# Shaping a nanobody against a bacterial carrier domain

The target is a carrier domain-containing protein from an Acidobacteriota bacterium; the sequence used may be just one domain of it.

Target sequence: MEDLVPKIQKAFEAAFGIDPETITIDSTPSDIPAWDSMGHVQLASSLERIFGLSFDVEDLMEMEDVKKIVKVVQFKLGKVQRVEVREVELRGPTGPAVGTELTSD

Its site combines helical residues (P29, S30, S37, M38, H40, V41, V57, L60, M61) with loop residues (T28, I32, P33, W35, D36, M63, E64). The binder is a 122-residue nanobody, numbered sequentially rather than by an antibody scheme.

Starting nanobody: EVQLQASGGGLVQAGGSLRLSCAASGSVLSIFNPAWYRQSPGKERELVAKSMFGKTDYADSVKGRFTISNDAAKNTVDLQMNSLKPEDTAVYYCNALLVVRGGGRVVLEDVWGQGTQVTVSS

Structure prediction before any mutation:
């Protein structure tokens, strides 16, 4: 399990301007006054930028604390990796790819 | 186009109660993460109560006296205000993240209601 907390801390700093070291796996909106309606949207946007992800509404509604943010981010990152791996497998030795790593002349 | 409409303000004696209501209208599927803020003359707007993911938090000055609640059937957010004090005199604002259907997608929109005046007399 890769430790995502340092990047999540950076997202909180970017969104709320707070000391990232105050954010832990146990952090919740109750601990963080800036984490309100607007703050949730801003935090989600920062997380998207830092992780290279896109959250849908269901993701935003699930991200209720840092533990849940970790779970949502892990799931989305696993999905991105799975898509990339599947694409390579489909285009492996039989693919028409133009002279790249799998079809070298 | 979605709106929040706050109501229920007025004049009340110290020790009395008021119930503020904030109604969502338009293509709103639900209200998400509502909050109430207040602002007294010459002061900054302050958080009074928020409900984030079903967990409620209150300013220390109102704990035990105010209760935020959400009525999904009516698409309203209420603030029950008991044991009112002159210090509670302010314009009260509701805010929420509205779940909105637009153009075949569901989106979240941060929306503020108009203020409603609460005046608590000695």
């Amino acid at each position: 399990m890769e430790d995502l907390v340092p990047k999540i801390q950076k997202a909180f700093e970017a969104a709320f301007g707070i000391d990232p070291e105050t954010i832990t796996i146990d952090s919740t909106p109750s601990d963080i006054p800036a984490w309100d309606s607007m703050g949730h949207v801003q935090l989600a946007s920062s997380l998207e930028r830092i992780f290279g992800l896109s959250f849908d509404v269901e993701d935003l509604m699930e991200m209720e604390d840092v533990k849940k943010i970790v779970k949502v981010v892990q799931f989305k990152l696993g999905k991105v990796q799975r898509v990339e791996v599947r694409e390579v497998e489909l285009r492996g030795p039989t693919g028409p790819a133009v002279g790249t790593e799998l079809t070298s002349d | 186009e979605v709106q929040l409409q706050a109501s229920g303000g007025g004049l009340v004696q110290a020790g009395g109660s008021l119930r503020l209501s904030c109604a969502a209208s338009g293509s709103v599927l639900s209200i998400f993460n509502p909050a109430w803020y207040r602002q007294s003359p010459g002061k900054e707007r302050e958080l009074v109560a928020k409900s984030m993911f079903g967990k409620t938090d209150y300013a220390d000055s109102v704990k035990g006296r105010f209760t935020i609640s959400n009525d999904a059937a009516k698409n309203t957010v209420d603030l029950q205000m008991n044991s009112l004090k002159p210090e509670d005199t302010a314009v009260y604002y509701c805010n929420a993240l509205l779940v909105v259907r637009g153009g075949g997608r569901v989106v979240l929109e941060d929306v503020w209601g108009q203020g409603t005046q609460v005046t608590v007399s000695s």

Nothing here has been made or measured: all structures and binding effects are computed. Each variant mutates the reference, meaning the best nanobody so far, and is compared with it.

## K50N+L97R

Problem: What follows from asparagine at CDR2 position 50 and arginine at CDR3 position 97?

Solution: A large predicted loss, with no reliable binding pose. In the reference, K50 hydrogen-bonds to the backbone of target P29, I32 and W35, while L97 rests against target V41. Asparagine may be too short and arginine too polar for these roles, but their effects cannot be separated.

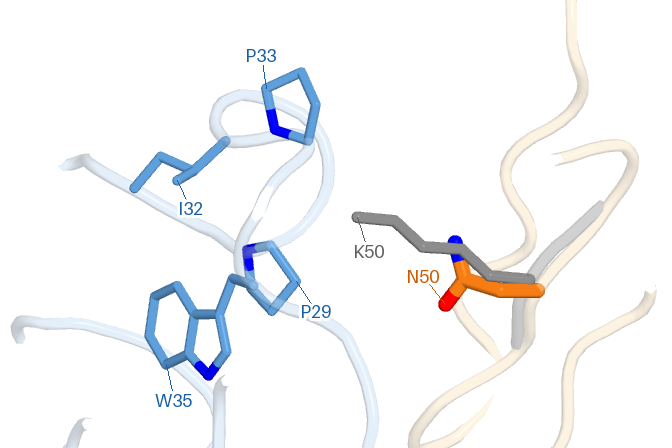
K50N is overlaid on the reference pose near target P29, I32, P33 and W35, with the old side chain gray, the new one orange and target residues blue. In every panel, a dashed line is a polar contact in that particular model; some don't hold up in repeat predictions, and the text doesn't count them.

## N33I+M52F

Problem: How do isoleucine at CDR1 position 33 and phenylalanine at CDR2 position 52 fare?

Solution: The pair is predicted to strengthen binding greatly and becomes the reference. N33 only grazes target S37 and H40, whereas I33 packs against both and D36. F52 keeps methionine's contacts with target P29 and W35, exchanging D36 for H40 and E64.

The backbone of binder A96 also gains a hydrogen bond to target S37, although binder K55 loses its bond to target S30. Fuller nonpolar packing around the target's rings probably helps, but neither mutation can take sole credit.

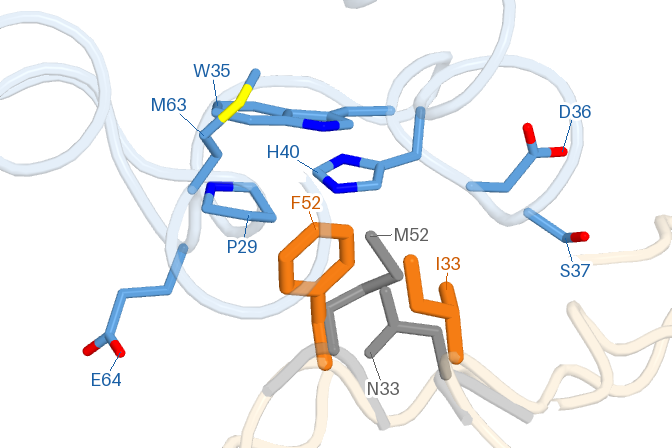
N33I and M52F are shown with target P29, W35, D36, S37, H40, M63 and E64.

## F53I+N95D

Problem: What happens with isoleucine at CDR2 position 53 and aspartate at position 95 in CDR3?

Solution: The predicted loss is large, and the pose shifts. F53 lies along target residues M61 to E64, while I53 reaches only E64. Position 95 scarcely meets target S37 either way. The lost packing need not be the cause, since a new charge at the base of CDR3 could unsettle that loop.

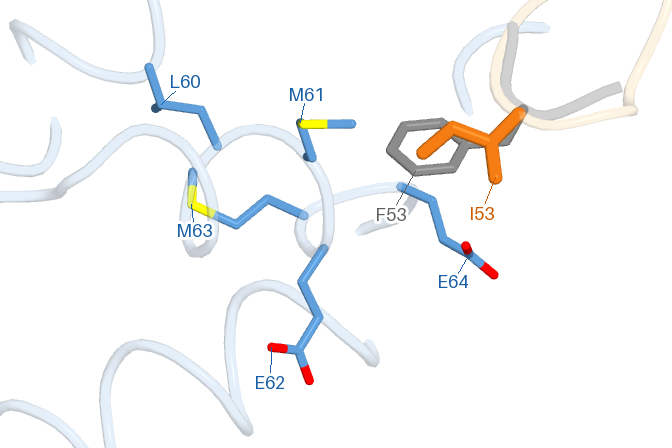
F53I is shown beside target residues L60 to E64.

## F32L+K50Y

Problem: How does binding respond to leucine at CDR1 position 32 and tyrosine at 50?

Solution: It is predicted to weaken sharply. L32 retains the contact with target M61, but Y50 keeps only the W35 backbone bond from lysine's network. The pose moves, and framework Y37 loses its hydrogen bond to target D36. A tyrosine hydroxyl probably cannot replace an ammonium group among backbone carbonyls, though F32L may contribute.

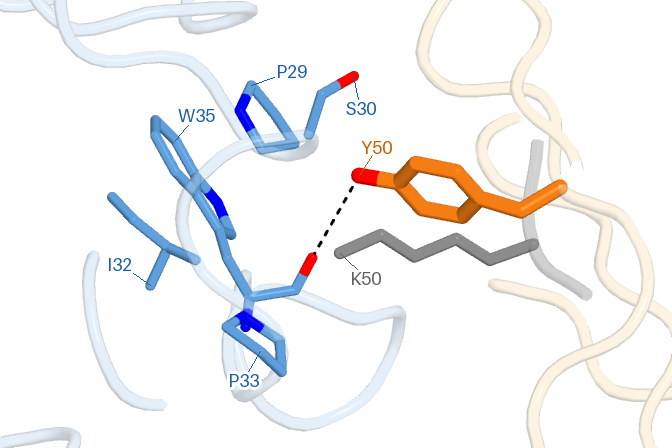
K50Y is shown with target P29, S30, I32, P33 and W35.

## F53G

Problem: What does removing the side chain at 53 do?

Solution: It gives a predicted gain, and this variant becomes the reference. Packing along target M61 to E64 disappears, leaving a faint touch on E64. The contacts do not explain the improvement; perhaps the ring fits awkwardly there.

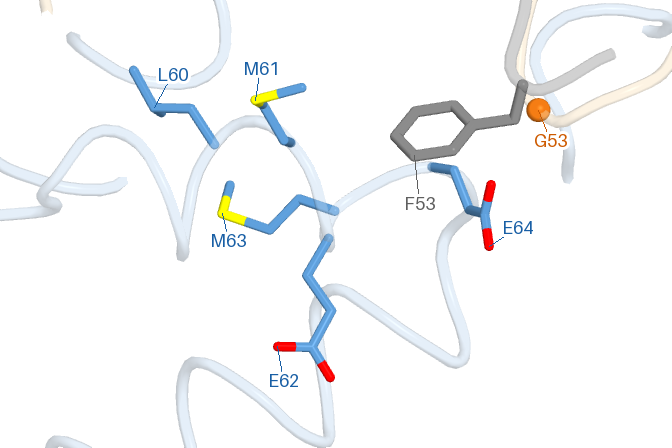
F53G is shown beside target residues L60 to E64.

## V107K

Problem: What is the effect of lysine at CDR3 position 107?

Solution: Predicted binding is essentially unchanged, so V107 stays. Both side chains merely brush target V57, which suggests that this position contributes little to the interface.

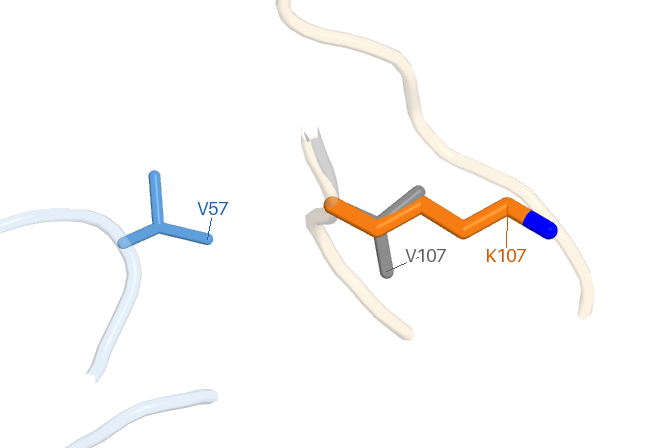
V107K is shown near target V57.

## V106F

Problem: How does an aromatic ring fare at CDR3 position 106?

Solution: It brings a large predicted loss. Valine packs on target V57; phenylalanine also reaches V41, F55 and L60, but the pose shifts. The ring seems too bulky for the existing fit, so extra contacts need not mean a better interface.

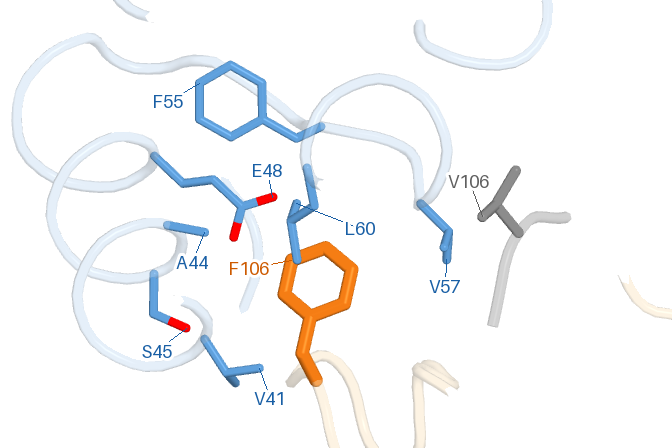
V106F is shown in the variant's pose with target V41, A44, S45, E48, F55, V57 and L60.

## E109Q

Problem: Does the charge at CDR3 position 109 matter?

Solution: Removing it makes no appreciable predicted difference, and E109 remains. Neither glutamate nor glutamine holds a lasting contact with the target.

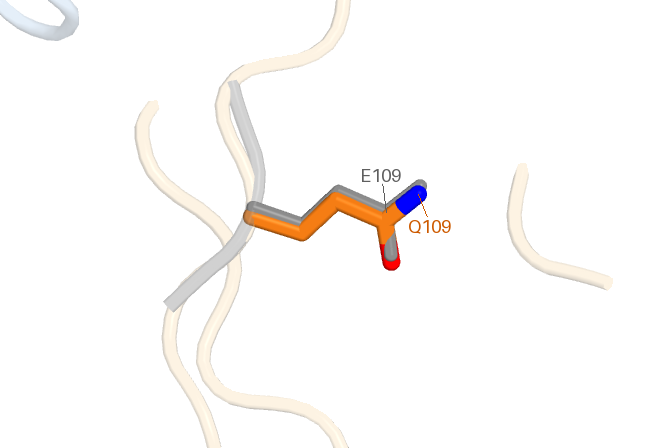
E109Q is shown with no target residue near enough to draw.

## G53S

Problem: What does a small polar side chain do at 53?

Solution: The prediction is level with the reference, which keeps glycine. Serine turns a faint touch on target E64 into packing and a hydrogen bond. That bond may only replace one with water.

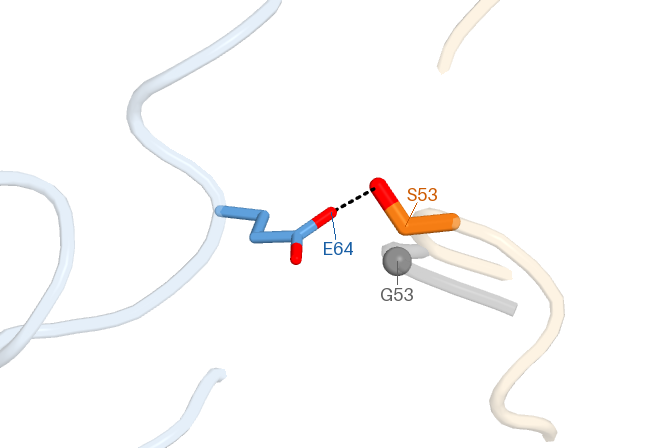
G53S is shown beside target E64.

## N95S

Problem: What follows from serine at 95?

Solution: This mutation is predicted to weaken binding. Either residue only grazes target S37, yet the backbones of binder A96 and L97 lose their hydrogen bonds to it, despite a new contact between binder F32 and target L60. N95 probably helps hold the neighboring backbone in place.

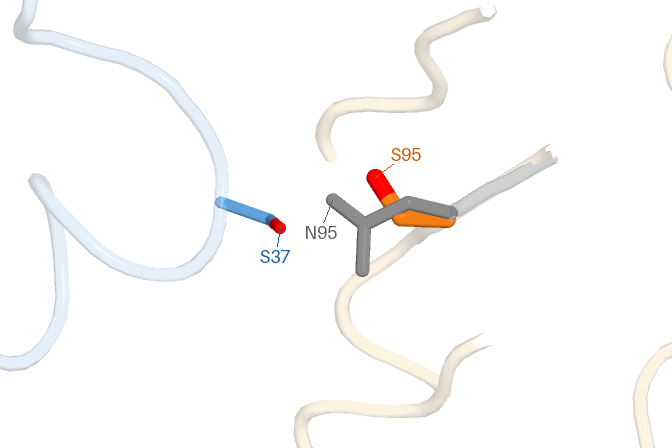
N95S is shown in the variant's pose near target S37.

## G53K

Problem: How does a positive charge fare at 53?

Solution: Predicted binding holds steady, so glycine stays. Lysine adds packing and a salt bridge with target E64, plus a hydrogen bond to the target's M61 backbone. The cost of desolvating and ordering a flexible side chain may cancel these additions.

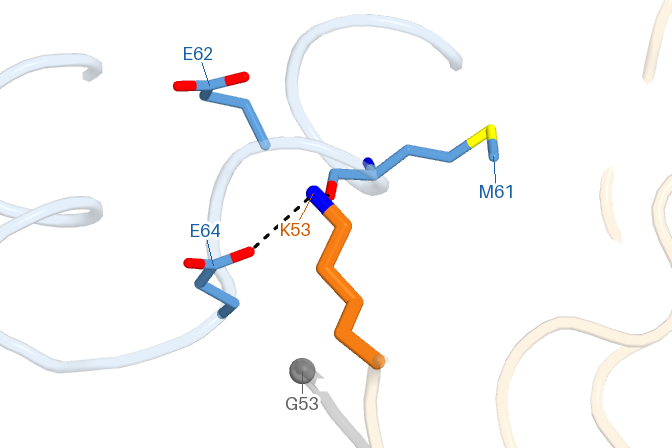
G53K is shown with target M61, E62 and E64.

## G53R+L108R

Problem: What happens with arginine at both 53 and CDR3 position 108?

Solution: The result is a large predicted loss, without a dependable pose. In the reference, G53 hardly meets the target, while L108 packs against target V57 and L60. Because lysine is tolerated at 53, putting a charge on that hydrophobic patch is the likelier cause.

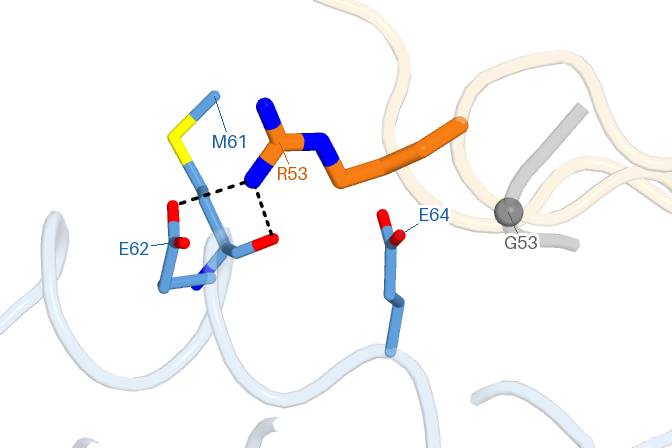
G53R is shown with target M61, E62 and E64.

## I33S+K50I

Problem: How do serine at 33 and isoleucine at 50 compare with the reference?

Solution: They are predicted to weaken binding severely, and no convincing pose emerges. Serine lacks the bulk that I33 sets against target D36, S37 and H40. Isoleucine cannot donate lysine's hydrogen bonds to the target backbone. Either change could be responsible.

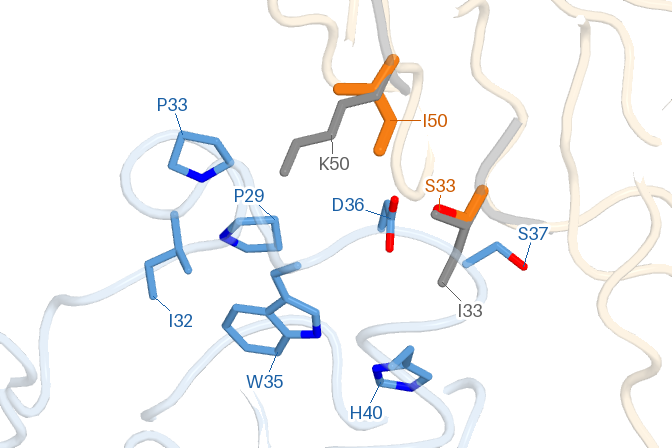
I33S and K50I are overlaid on the reference pose with target P29, I32, P33, W35, D36, S37 and H40.

## D57I+N95S+D110R

Problem: What comes of replacing aspartates 57 in CDR2 and 110 in CDR3, alongside N95S?

Solution: A large predicted loss results. I57 still packs on target S30 and R110 on target M38, but the aspartates' hydrogen bonds to target S30 and S37 vanish. So do the binder's backbone bonds to S37, as with N95S alone. The steeper loss suggests that at least one aspartate matters.

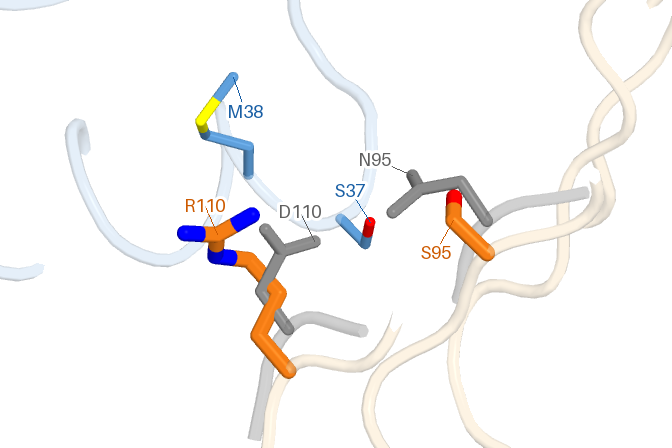
D110R and N95S are shown with target S37 and M38.

## R101S

Problem: What does serine do at CDR3 position 101?

Solution: The predicted effect is negligible, and R101 is retained. Neither residue touches the target consistently, so there is apparently little to lose or gain.

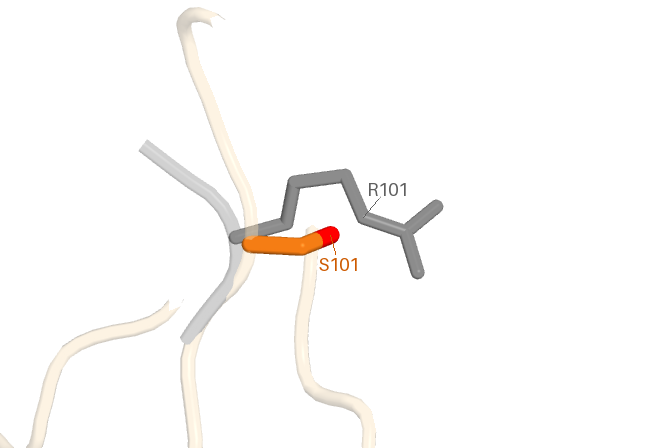
R101S is shown with no target residue within drawing range.

## V106I

Problem: How does isoleucine fare at 106?

Solution: It is predicted to bind about as well as valine, which stays. Both pack against target V57. The position seems to have room for one extra carbon, though not for a phenyl ring.

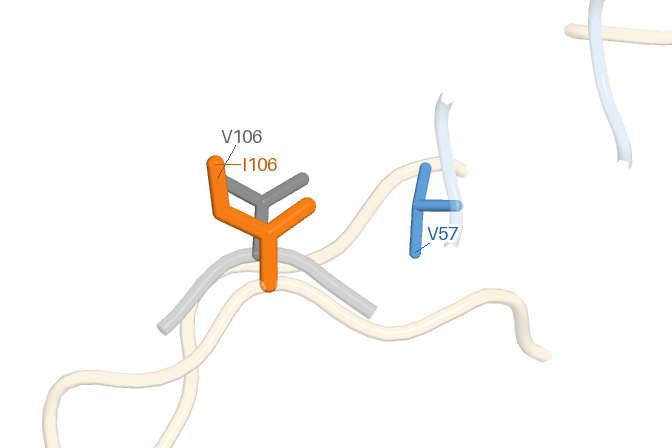
V106I is shown beside target V57.

## I33R+D57S+L97S

Problem: What follows from arginine at 33 with serines at 57 and 97?

Solution: The predicted loss is large, with no trustworthy pose. In the reference, I33 and L97 both pack on target S37 and H40, and D57 bonds to target S30. Polar replacements probably dismantle the central packing, although each mutation's share is unknown.

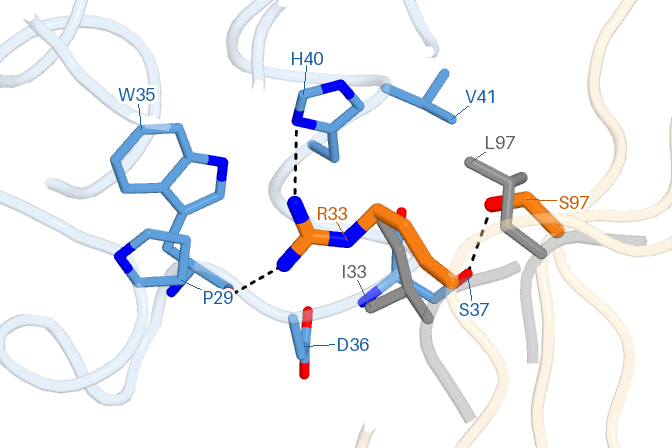
I33R and L97S are shown with target P29, W35, D36, S37, H40 and V41.

## F52Y+V106G

Problem: What happens when 52 gains a hydroxyl and 106 loses its side chain?

Solution: Binding is predicted to weaken greatly. Y52 keeps target P29 and bonds to S30, but gives up W35, H40 and E64. G106 barely reaches target V57. Binder Y37 and K50 also lose hydrogen bonds to target D36 and I32, respectively. The hydroxyl may redirect the ring, but the missing valine could matter too.

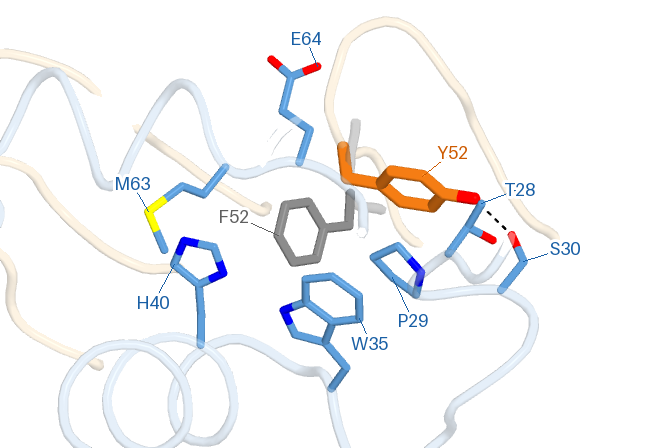
F52Y is shown with target T28, P29, S30, W35, H40, M63 and E64.

## P34A+G102S+G103Y

Problem: What is the effect of replacing a CDR1 proline and two CDR3 glycines?

Solution: The combination yields a predicted gain and becomes the reference. None of these positions contacts the target steadily, before or after. Binder F32 gains packing on target L60, while binder I33 loses target D36. These contacts do not clearly explain the gain, which may reflect altered loop shape or flexibility.

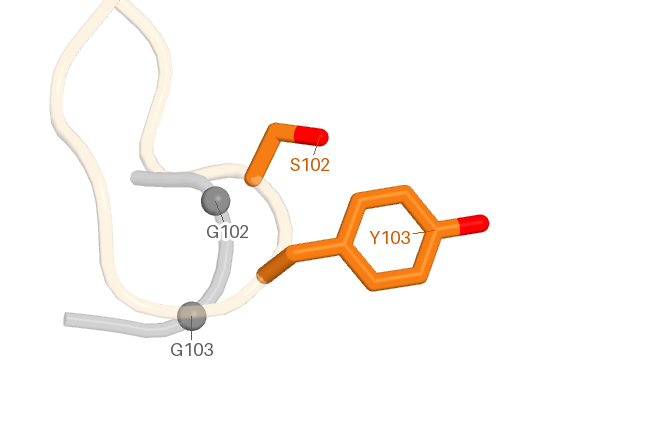
G102S and G103Y are shown with no target residue close enough to draw.

## What the target wants from a binder

The best design carries N33I+P34A+M52F+F53G+G102S+G103Y, a large predicted gain over the start.

Final nanobody: EVQLQASGGGLVQAGGSLRLSCAASGSVLSIFIAAWYRQSPGKERELVAKSFGGKTDYADSVKGRFTISNDAAKNTVDLQMNSLKPEDTAVYYCNALLVVRSYGRVVLEDVWGQGTQVTVSS

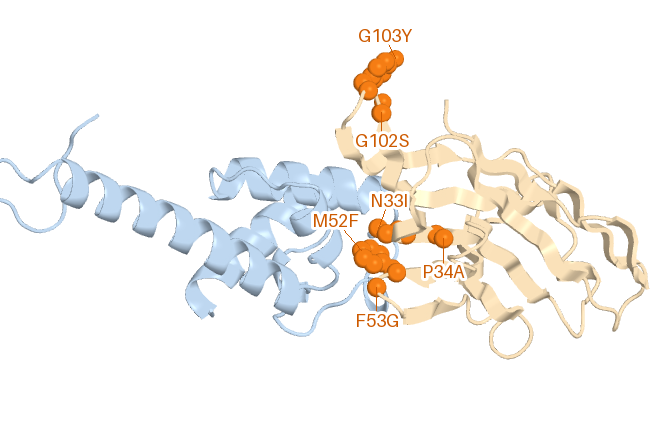
The whole final complex is shown with the target pale blue, the nanobody pale orange and side chains that differ from the start as orange spheres.

The predictions favor a nonpolar center: binder I33 and L97 against target S37 and H40, and binder F52 against target P29, W35 and H40. Hydrophobic binder residues F32, V99 and L108 cover the target patch formed by V57, L60 and M61.

Around this packing, they favor lysine at 50 for bonding to the target backbone, and aspartates at 57 and 110 for target S30 and S37. Framework Y37 bonds to target D36, while binder N95 appears to support the backbone bonds from A96 and L97 to target S37. Much of this evidence comes from combined mutations, so individual preferences remain uncertain.

Binder position 53 does better with glycine than phenylalanine and tolerates serine or lysine, while 106 accepts valine or isoleucine. The substitutions tried at 101, 107 and 109 matter little. The predictions argue against polar or charged replacements in the hydrophobic contacts, an aromatic ring at 106, and replacing K50 or N95.